Engineer: This site on a Bacteroidota transcriptional repressor mixes nonpolar patches and exposed backbone with lysines and arginines. How does an 88-residue minibinder cover the greasy parts while accommodating the charges?

The target sequence is MCEKEARNTLIRHGLKVTPQRLAVLETLRNMDSHPATEHIAGFIRKNYPHIATGTVYKILNTFVEKGIVKRVTSDRDIMRFDARTEPHHHLYCAQSEQIADYFDDELTRMLEDYFKKKQIPGFRLEEIRLQLVGNFTDTGTDNKEGNNSHHHE

The starting binder is GWRIRRIRVRIRIRRNGERFYIDLYIEIAYDPDTGQAYIQVVYSVNGREYFAFVIPLPPSEVDESIAEIIRSFIEEADEVEIIIEFLQ

Structure prediction before any mutation:
Amino acid sequence: MCEKEARNTLIRHGLKVTPQRLAVLETLRNMDSHPATEHIAGFIRKNYPHIATGTVYKILNTFVEKGIVKRVTSDRDIMRFDARTEPHHHLYCAQSEQIADYFDDELTRMLEDYFKKKQIPGFRLEEIRLQLVGNFTDTGTDNKEGNNSHHHE
Amino acid sequence: GWRIRRIRVRIRIRRNGERFYIDLYIEIAYDPDTGQAYIQVVYSVNGREYFAFVIPLPPSEVDESIAEIIRSFIEEADEVEIIIEFLQ
Repeated sequence: MCEKEARNTLIRHGLKVTPQRLAVLETLRNMDSHPATEHIAGFIRKNYPHIATGTVYKILNTFVEKGIVKRVTSDRDIMRFDARTEPHHHLYCAQSEQIADYFDDELTRMLEDYFKKKQIPGFRLEEIRLQLVGNFTDTGTDNKEGNNSHHHE
Repeated sequence: GWRIRRIRVRIRIRRNGERFYIDLYIEIAYDPDTGQAYIQVVYSVNGREYFAFVIPLPPSEVDESIAEIIRSFIEEADEVEIIIEFLQ
């Protein structure tokens, strides 16, 4: 069932279906966080020892090139991957390296409207992805689940 | 009726001193009503069975799809042996 969704994703993005590509894509989609490359490679080494680590990296790069996943930047030079390709933003805590999803359609629309009026010469704006850098507070509220709550009071 | 071909592919590789024995069972079915082909793959590695998968595709793409599946198993191998059996 989940395998059918992964194979259809590969086909829609112009990739031939291989067991290795299925394994990596299923791994990404079953992880609840923004996994780093070493987390994905570690899972693959344990469950699919026949897949070389270099092959995993090559597949991940191909998935980014084809738009199947997006890269998520961090200040630690650690590459992370986000299988959620719908427009959204991120909350990033540099101290803990935690990344949470932040969905705010109103904020996204405000930003798009701003740049419709303020054209950047010689530049075609294609996407706005904010990374809001801060700290998760110790208030009893858990912001790690990526809810669509407003943080301004 | 449906036209069916069956292929068994046995792949032996060595990589960094490790050996992997891959056994692929491939069934190709051609639907006479739609003209669509389907490739079903079942495989094991060193006796561990993995899930089967099915690829719907145009018949003209079948051979390249099978080649790509085989190629994916031998990537980065130091030594490779491939035996292909065409079954009834």

Analyst: It presents strands, loops and a helix to that surface. Every structure and binding outcome here is computed, and none is measured. Each variant is compared with the parent, the best design so far.

Engineer: The binder's loop residue Phe51 rests against target Glu3. How would binding shift with F51P?

Analyst: It would probably strengthen greatly, and this variant becomes the parent. Pro51 only grazes Glu3, so contacts don't explain the gain. Proline may stiffen the loop in a useful shape.

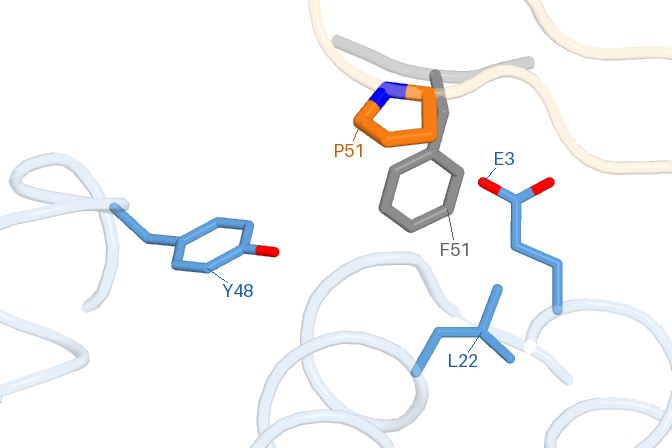
F51P near target Glu3, Leu22 and Tyr48, with the old side chain gray, the new one orange and target residues blue. These views use one predicted model apiece and draw its polar contacts as dashes; the text follows the consensus of the predictions, so the two can differ.

Engineer: On the binder's strands, Phe20 covers target Pro49 and His50, and Val45 meets His50. Helix residue Glu61 brushes target Lys16. Do F20V, V45S and E61I together improve on the parent?

Analyst: No, predicted binding declines sharply, with no reliable placement on the target. Smaller side chains might leave His50 uncovered, but the edits can't be judged separately.

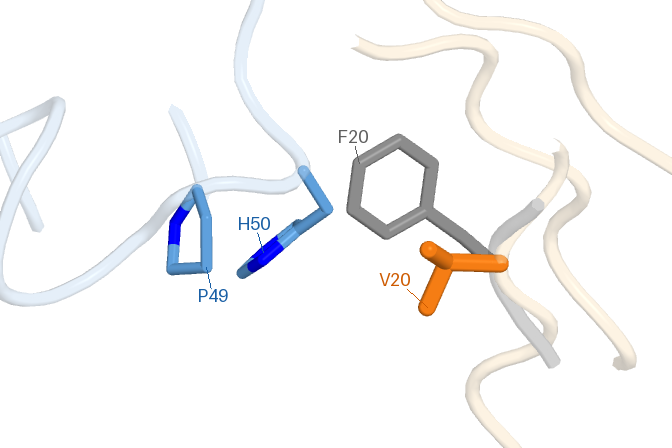
F20V by target Pro49 and His50, with the variant overlaid on the parent's pose.

Engineer: Binder loop residue Arg48 hydrogen-bonds to the backbone of target Asn47, while helix residue Glu64 forms a salt bridge with target Lys16. After R48M and E64F, does the binder attach better?

Analyst: No, it is expected to attach far less well, and its position becomes uncertain. Neither nonpolar replacement can supply the old polar interaction, so either could be responsible.

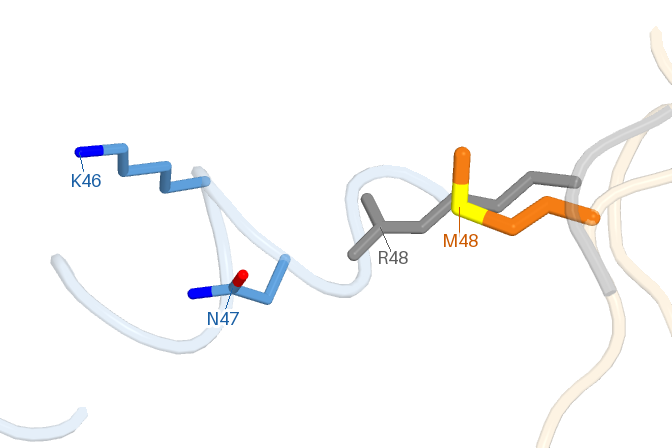
R48M by target Lys46 and Asn47, with the variant overlaid on the parent's pose.

Engineer: Ser72, in the binder's helix, touches target Thr18 and hydrogen-bonds to Gln20. The binder's terminal Gln88 has no lasting contact. Should S72G with Q88N be avoided?

Analyst: No, the pair boosts predicted binding, and both carry forward. Gly72 hardly reaches Gln20, while binder Glu68 now meets Thr18. Serine's hydrogen bonding seems dispensable, though neither edit alone can be credited.

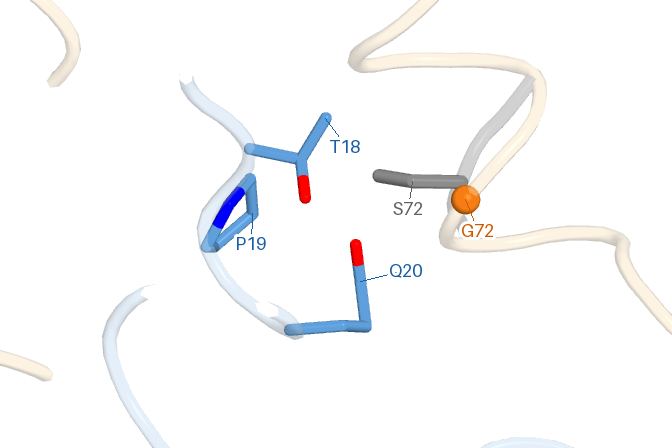
S72G beside target Thr18, Pro19 and Gln20.

Engineer: Binder Phe20 lies on target Pro49 and His50, and loop residue Glu75 pairs with target Lys58. What would F20H and E75R do?

Analyst: Binding would likely weaken a great deal. His20 keeps both neighbors, but Arg75 merely skims target Thr55, and binder Arg15 loses its hydrogen bond to Pro49's backbone. Reversing the charge near Lys58 is a plausible cause, as is the more polar ring.

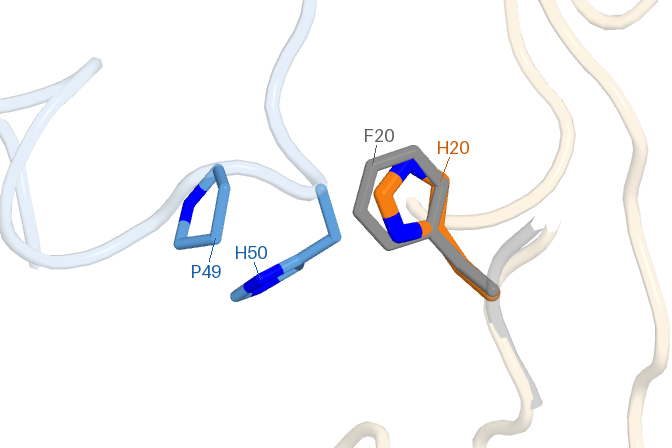
F20H beside target Pro49 and His50.

Engineer: Does F20M alone, replacing that same ring over target Pro49 and His50, improve on the parent?

Analyst: No, modelled binding declines. Met20 reaches His50 but not Pro49, and binder Arg15 again loses its bond to Pro49. A flexible chain probably covers this patch less well than a broad, flat ring.

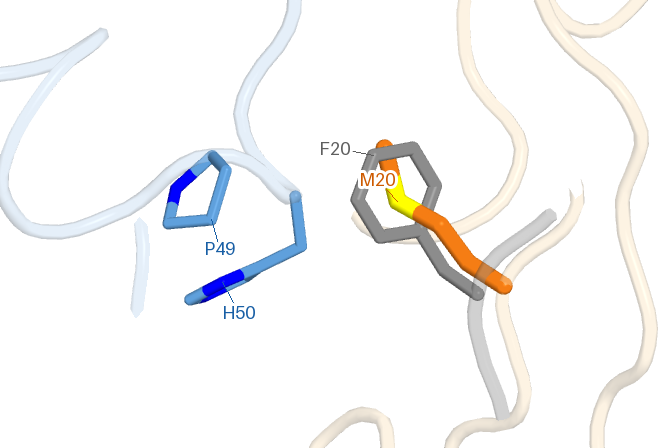
F20M beside target Pro49 and His50.

Engineer: Ile69, in the binder's helix, sits against target Pro19. Does the binder attach better after I69M?

Analyst: No, it is predicted to attach far less well, with no dependable pose. Both residues are hydrophobic, which suggests that isoleucine's compact, branched shape matters here.

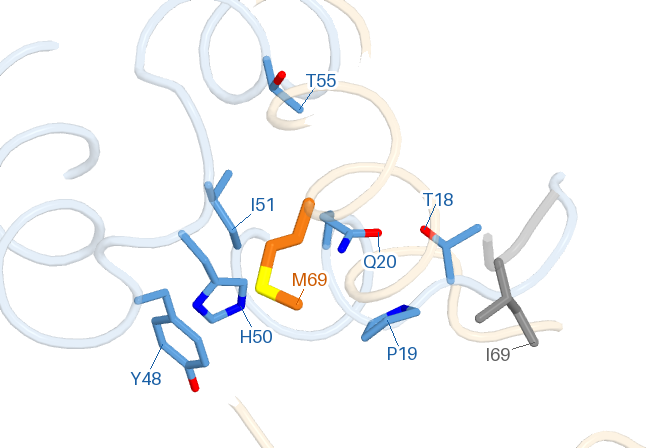
I69M near target Thr18, Pro19 and His50, with the variant overlaid on the parent's pose.

Engineer: Binder loop residue Glu76 touches target Ala52 and Gly54 and hydrogen-bonds to Thr55's backbone. Should E76K be avoided?

Analyst: Yes, predicted binding drops steeply. The binder shifts, and Lys76 finds no steady partner. A carboxylate can accept a backbone hydrogen bond near the start of a helix, where negative charge is favorable. Lysine presumably fits neither role.

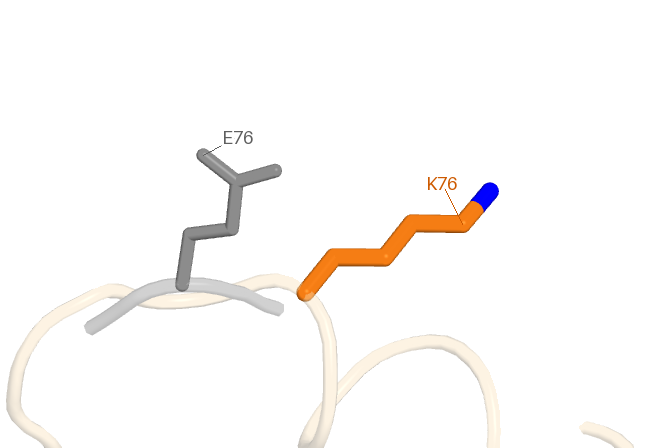
E76K, with the parent overlaid on the new pose and no target residue close enough to draw.

Engineer: Binder strand residue Phe53 contacts target Glu3, Val17, Pro19 and Leu22. Binder Gly72 grazes target Gln20, and Glu75 pairs with target Lys58. How would binding shift with F53H, G72A and E75D?

Analyst: It would likely weaken severely. The binder moves, none of the replacements holds a contact, and binder Pro56 leaves target Arg7. Histidine may be too polar for the nonpolar patch, or aspartate too short for Lys58, but no edit is isolated.

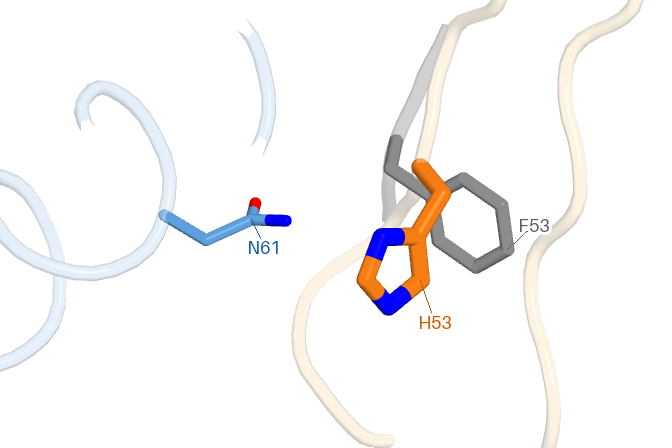
F53H near target Asn61, with the parent overlaid on the new pose.

Engineer: Binder Val45 leans on target His50 from a strand. Does V45G improve on the parent?

Analyst: No, computed binding declines. Gly45 scarcely touches His50, although binder Ile22 now reaches it. Valine probably provides both packing and strand stability that glycine lacks.

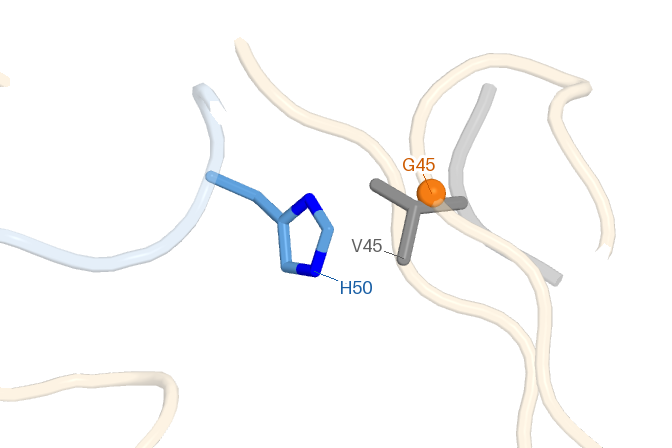
V45G beside target His50.

Engineer: Trp2, near the binder's start, has no steady target contact. Does the binder attach better after W2F?

Analyst: No, about as before in the prediction, so the parent stays. Phe2 also makes no lasting contact, consistent with a position outside the interface.

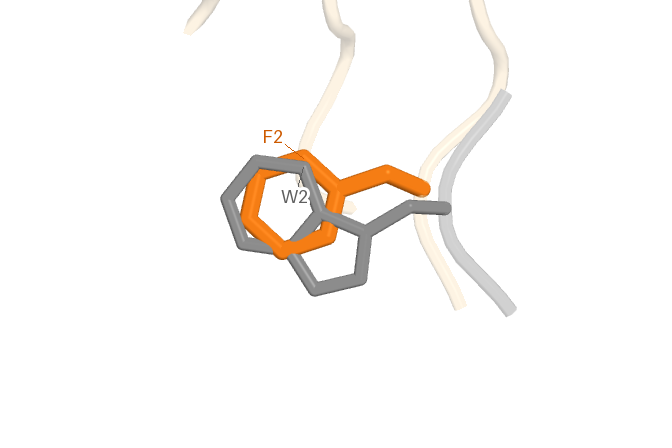
W2F, with no target residue close enough to draw.

Engineer: Should F20N with G72L be avoided? In the binder, Phe20 spans target Pro49 and His50, and Gly72 only brushes target Gln20.

Analyst: Yes, as a pair they cut predicted binding heavily. Leu72 gains packing on target Thr18 and Gln20, but Asn20 keeps only His50. Binder Glu64 leaves target Lys16, and binder Arg71 comes near the like-charged target Arg21. Given F20M, losing the ring is a reasonable suspect.

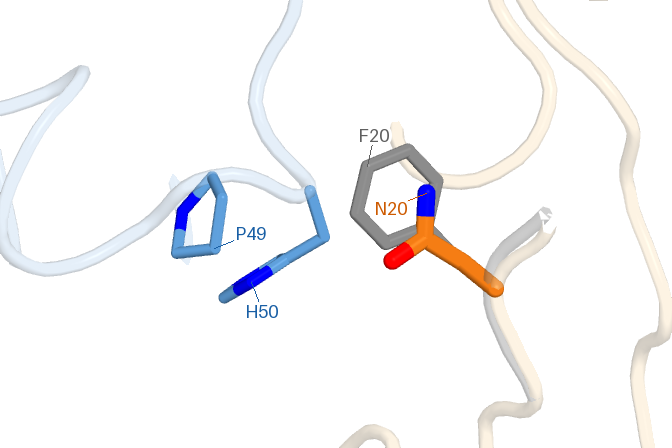
F20N beside target Pro49 and His50.

Engineer: Binder Ala52 grazes target Glu3, strand residue Ile55 rests on target Val17, and helix residue Asp63 has no steady partner. What would A52S, I55Q and D63G do?

Analyst: Binding would probably not shift, and the parent stays. Ser52 and Gly63 hold no contacts, while Gln55 still meets Val17 and hydrogen-bonds to its backbone. Binder Glu61 gains a salt bridge with target Lys16, but binder Pro56 leaves target Arg7. Gains and losses may cancel.

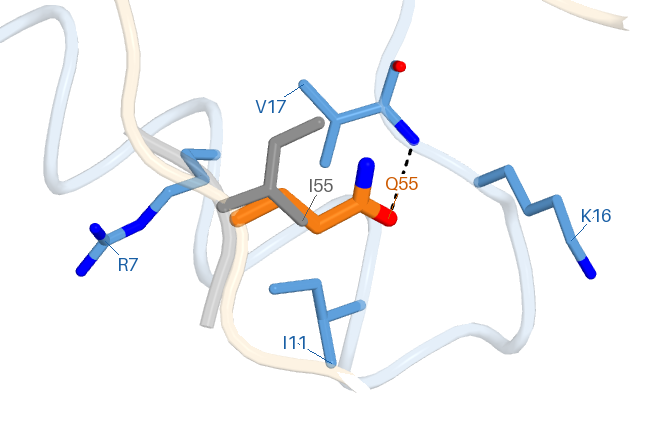
I55Q among target Arg7, Ile11, Lys16 and Val17.

Engineer: Binder Ile55 touches target Val17, Glu64 lies against target Lys16, and Glu61 barely reaches that lysine. Do I55V, E61I and E64Q improve on the parent?

Analyst: No, predicted binding declines sharply, and no convincing pose emerges. Removing two negative charges beside Lys16 may be costly, although the shorter Val55 could contribute.

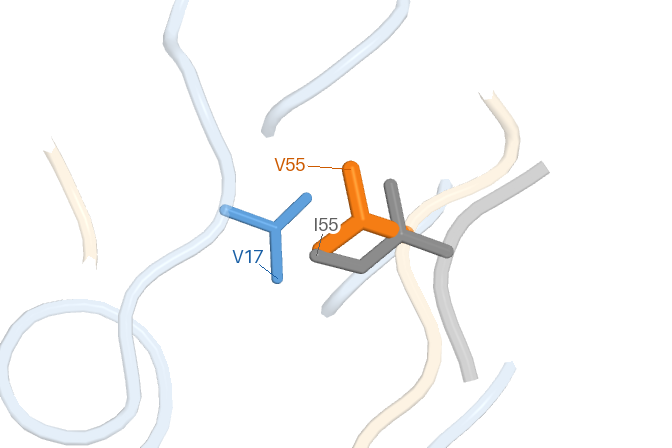
I55V by target Val17, with the variant overlaid on the parent's pose.

Engineer: Binder strand residue Tyr21 has no lasting contact, Ala52 skims target Glu3, and Gly72 skims target Gln20. After Y21E, A52S and G72L, does the binder attach better?

Analyst: Yes, it is predicted to attach better, and all three edits are kept. Glu21 and Ser52 add no contacts, but Leu72 nestles against target Thr18, Gln20 and Arg21. Binder Ile69 also reaches Thr18, and binder Glu75 hydrogen-bonds to target Thr55. Leucine's packing may help, though it isn't isolated, and its earlier poor showing may reflect F20N. Binder Arg15 loses its Pro49 bond here too, so that bond seems expendable.

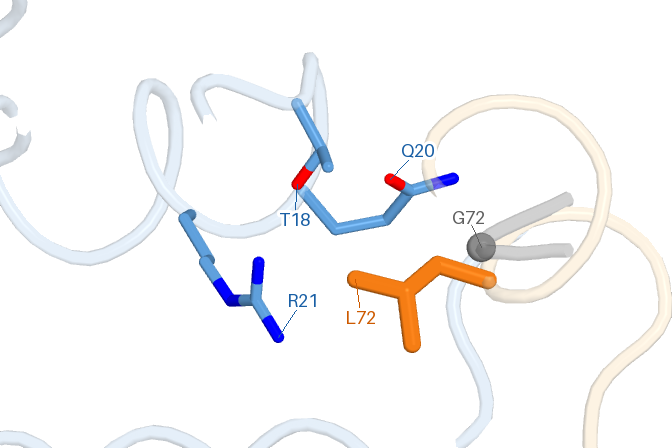
G72L beside target Thr18, Gln20 and Arg21.

Engineer: Which design is best overall?

Analyst: That last variant, carrying Y21E, F51P, A52S, G72L and Q88N. It has a confidently modelled interface and far better predicted binding than the start.

Its sequence is GWRIRRIRVRIRIRRNGERFEIDLYIEIAYDPDTGQAYIQVVYSVNGREYPSFVIPLPPSEVDESIAEIIRLFIEEADEVEIIIEFLN

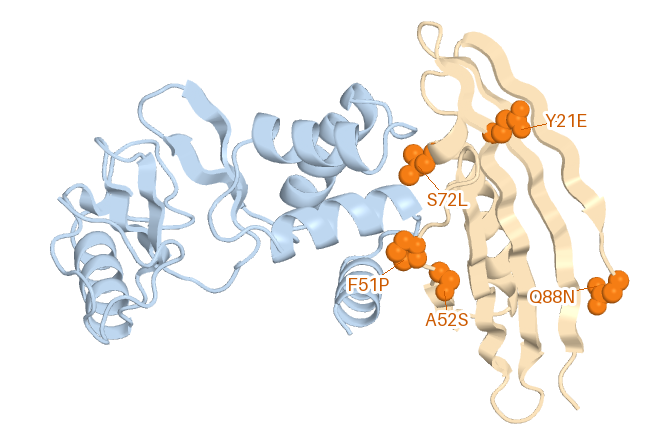
The whole final complex, with the target pale blue, the binder pale orange and side chains that differ from the start as orange spheres.

Engineer: What does this target want from a binder?

Analyst: The predictions favor well-fitted nonpolar side chains around target Pro19 and His50. On the binder, that means Phe20 over Pro49 and His50, Val45 against His50 and branched Ile69 on Pro19. Phe53 covers target Val17, Pro19 and Leu22, though it is only changed alongside other edits. Proline is favored at binder position 51, and leucine fits at 72.

Around that core, they favor acidic binder residues: Glu76 near target Ala52, Glu75 facing Lys58, and Glu64 facing Lys16. Evidence is clearest for Glu76, since the others change only in combinations. Binder Glu68 also pairs with target Arg21, and Arg15, Arg48 and Tyr50 bond to exposed target backbone.

The predictions argue against replacing the binder's Phe20 ring, stripping Val45 to glycine, putting methionine at 69, or trading those acids for neutral or positive side chains beside this lysine-rich surface.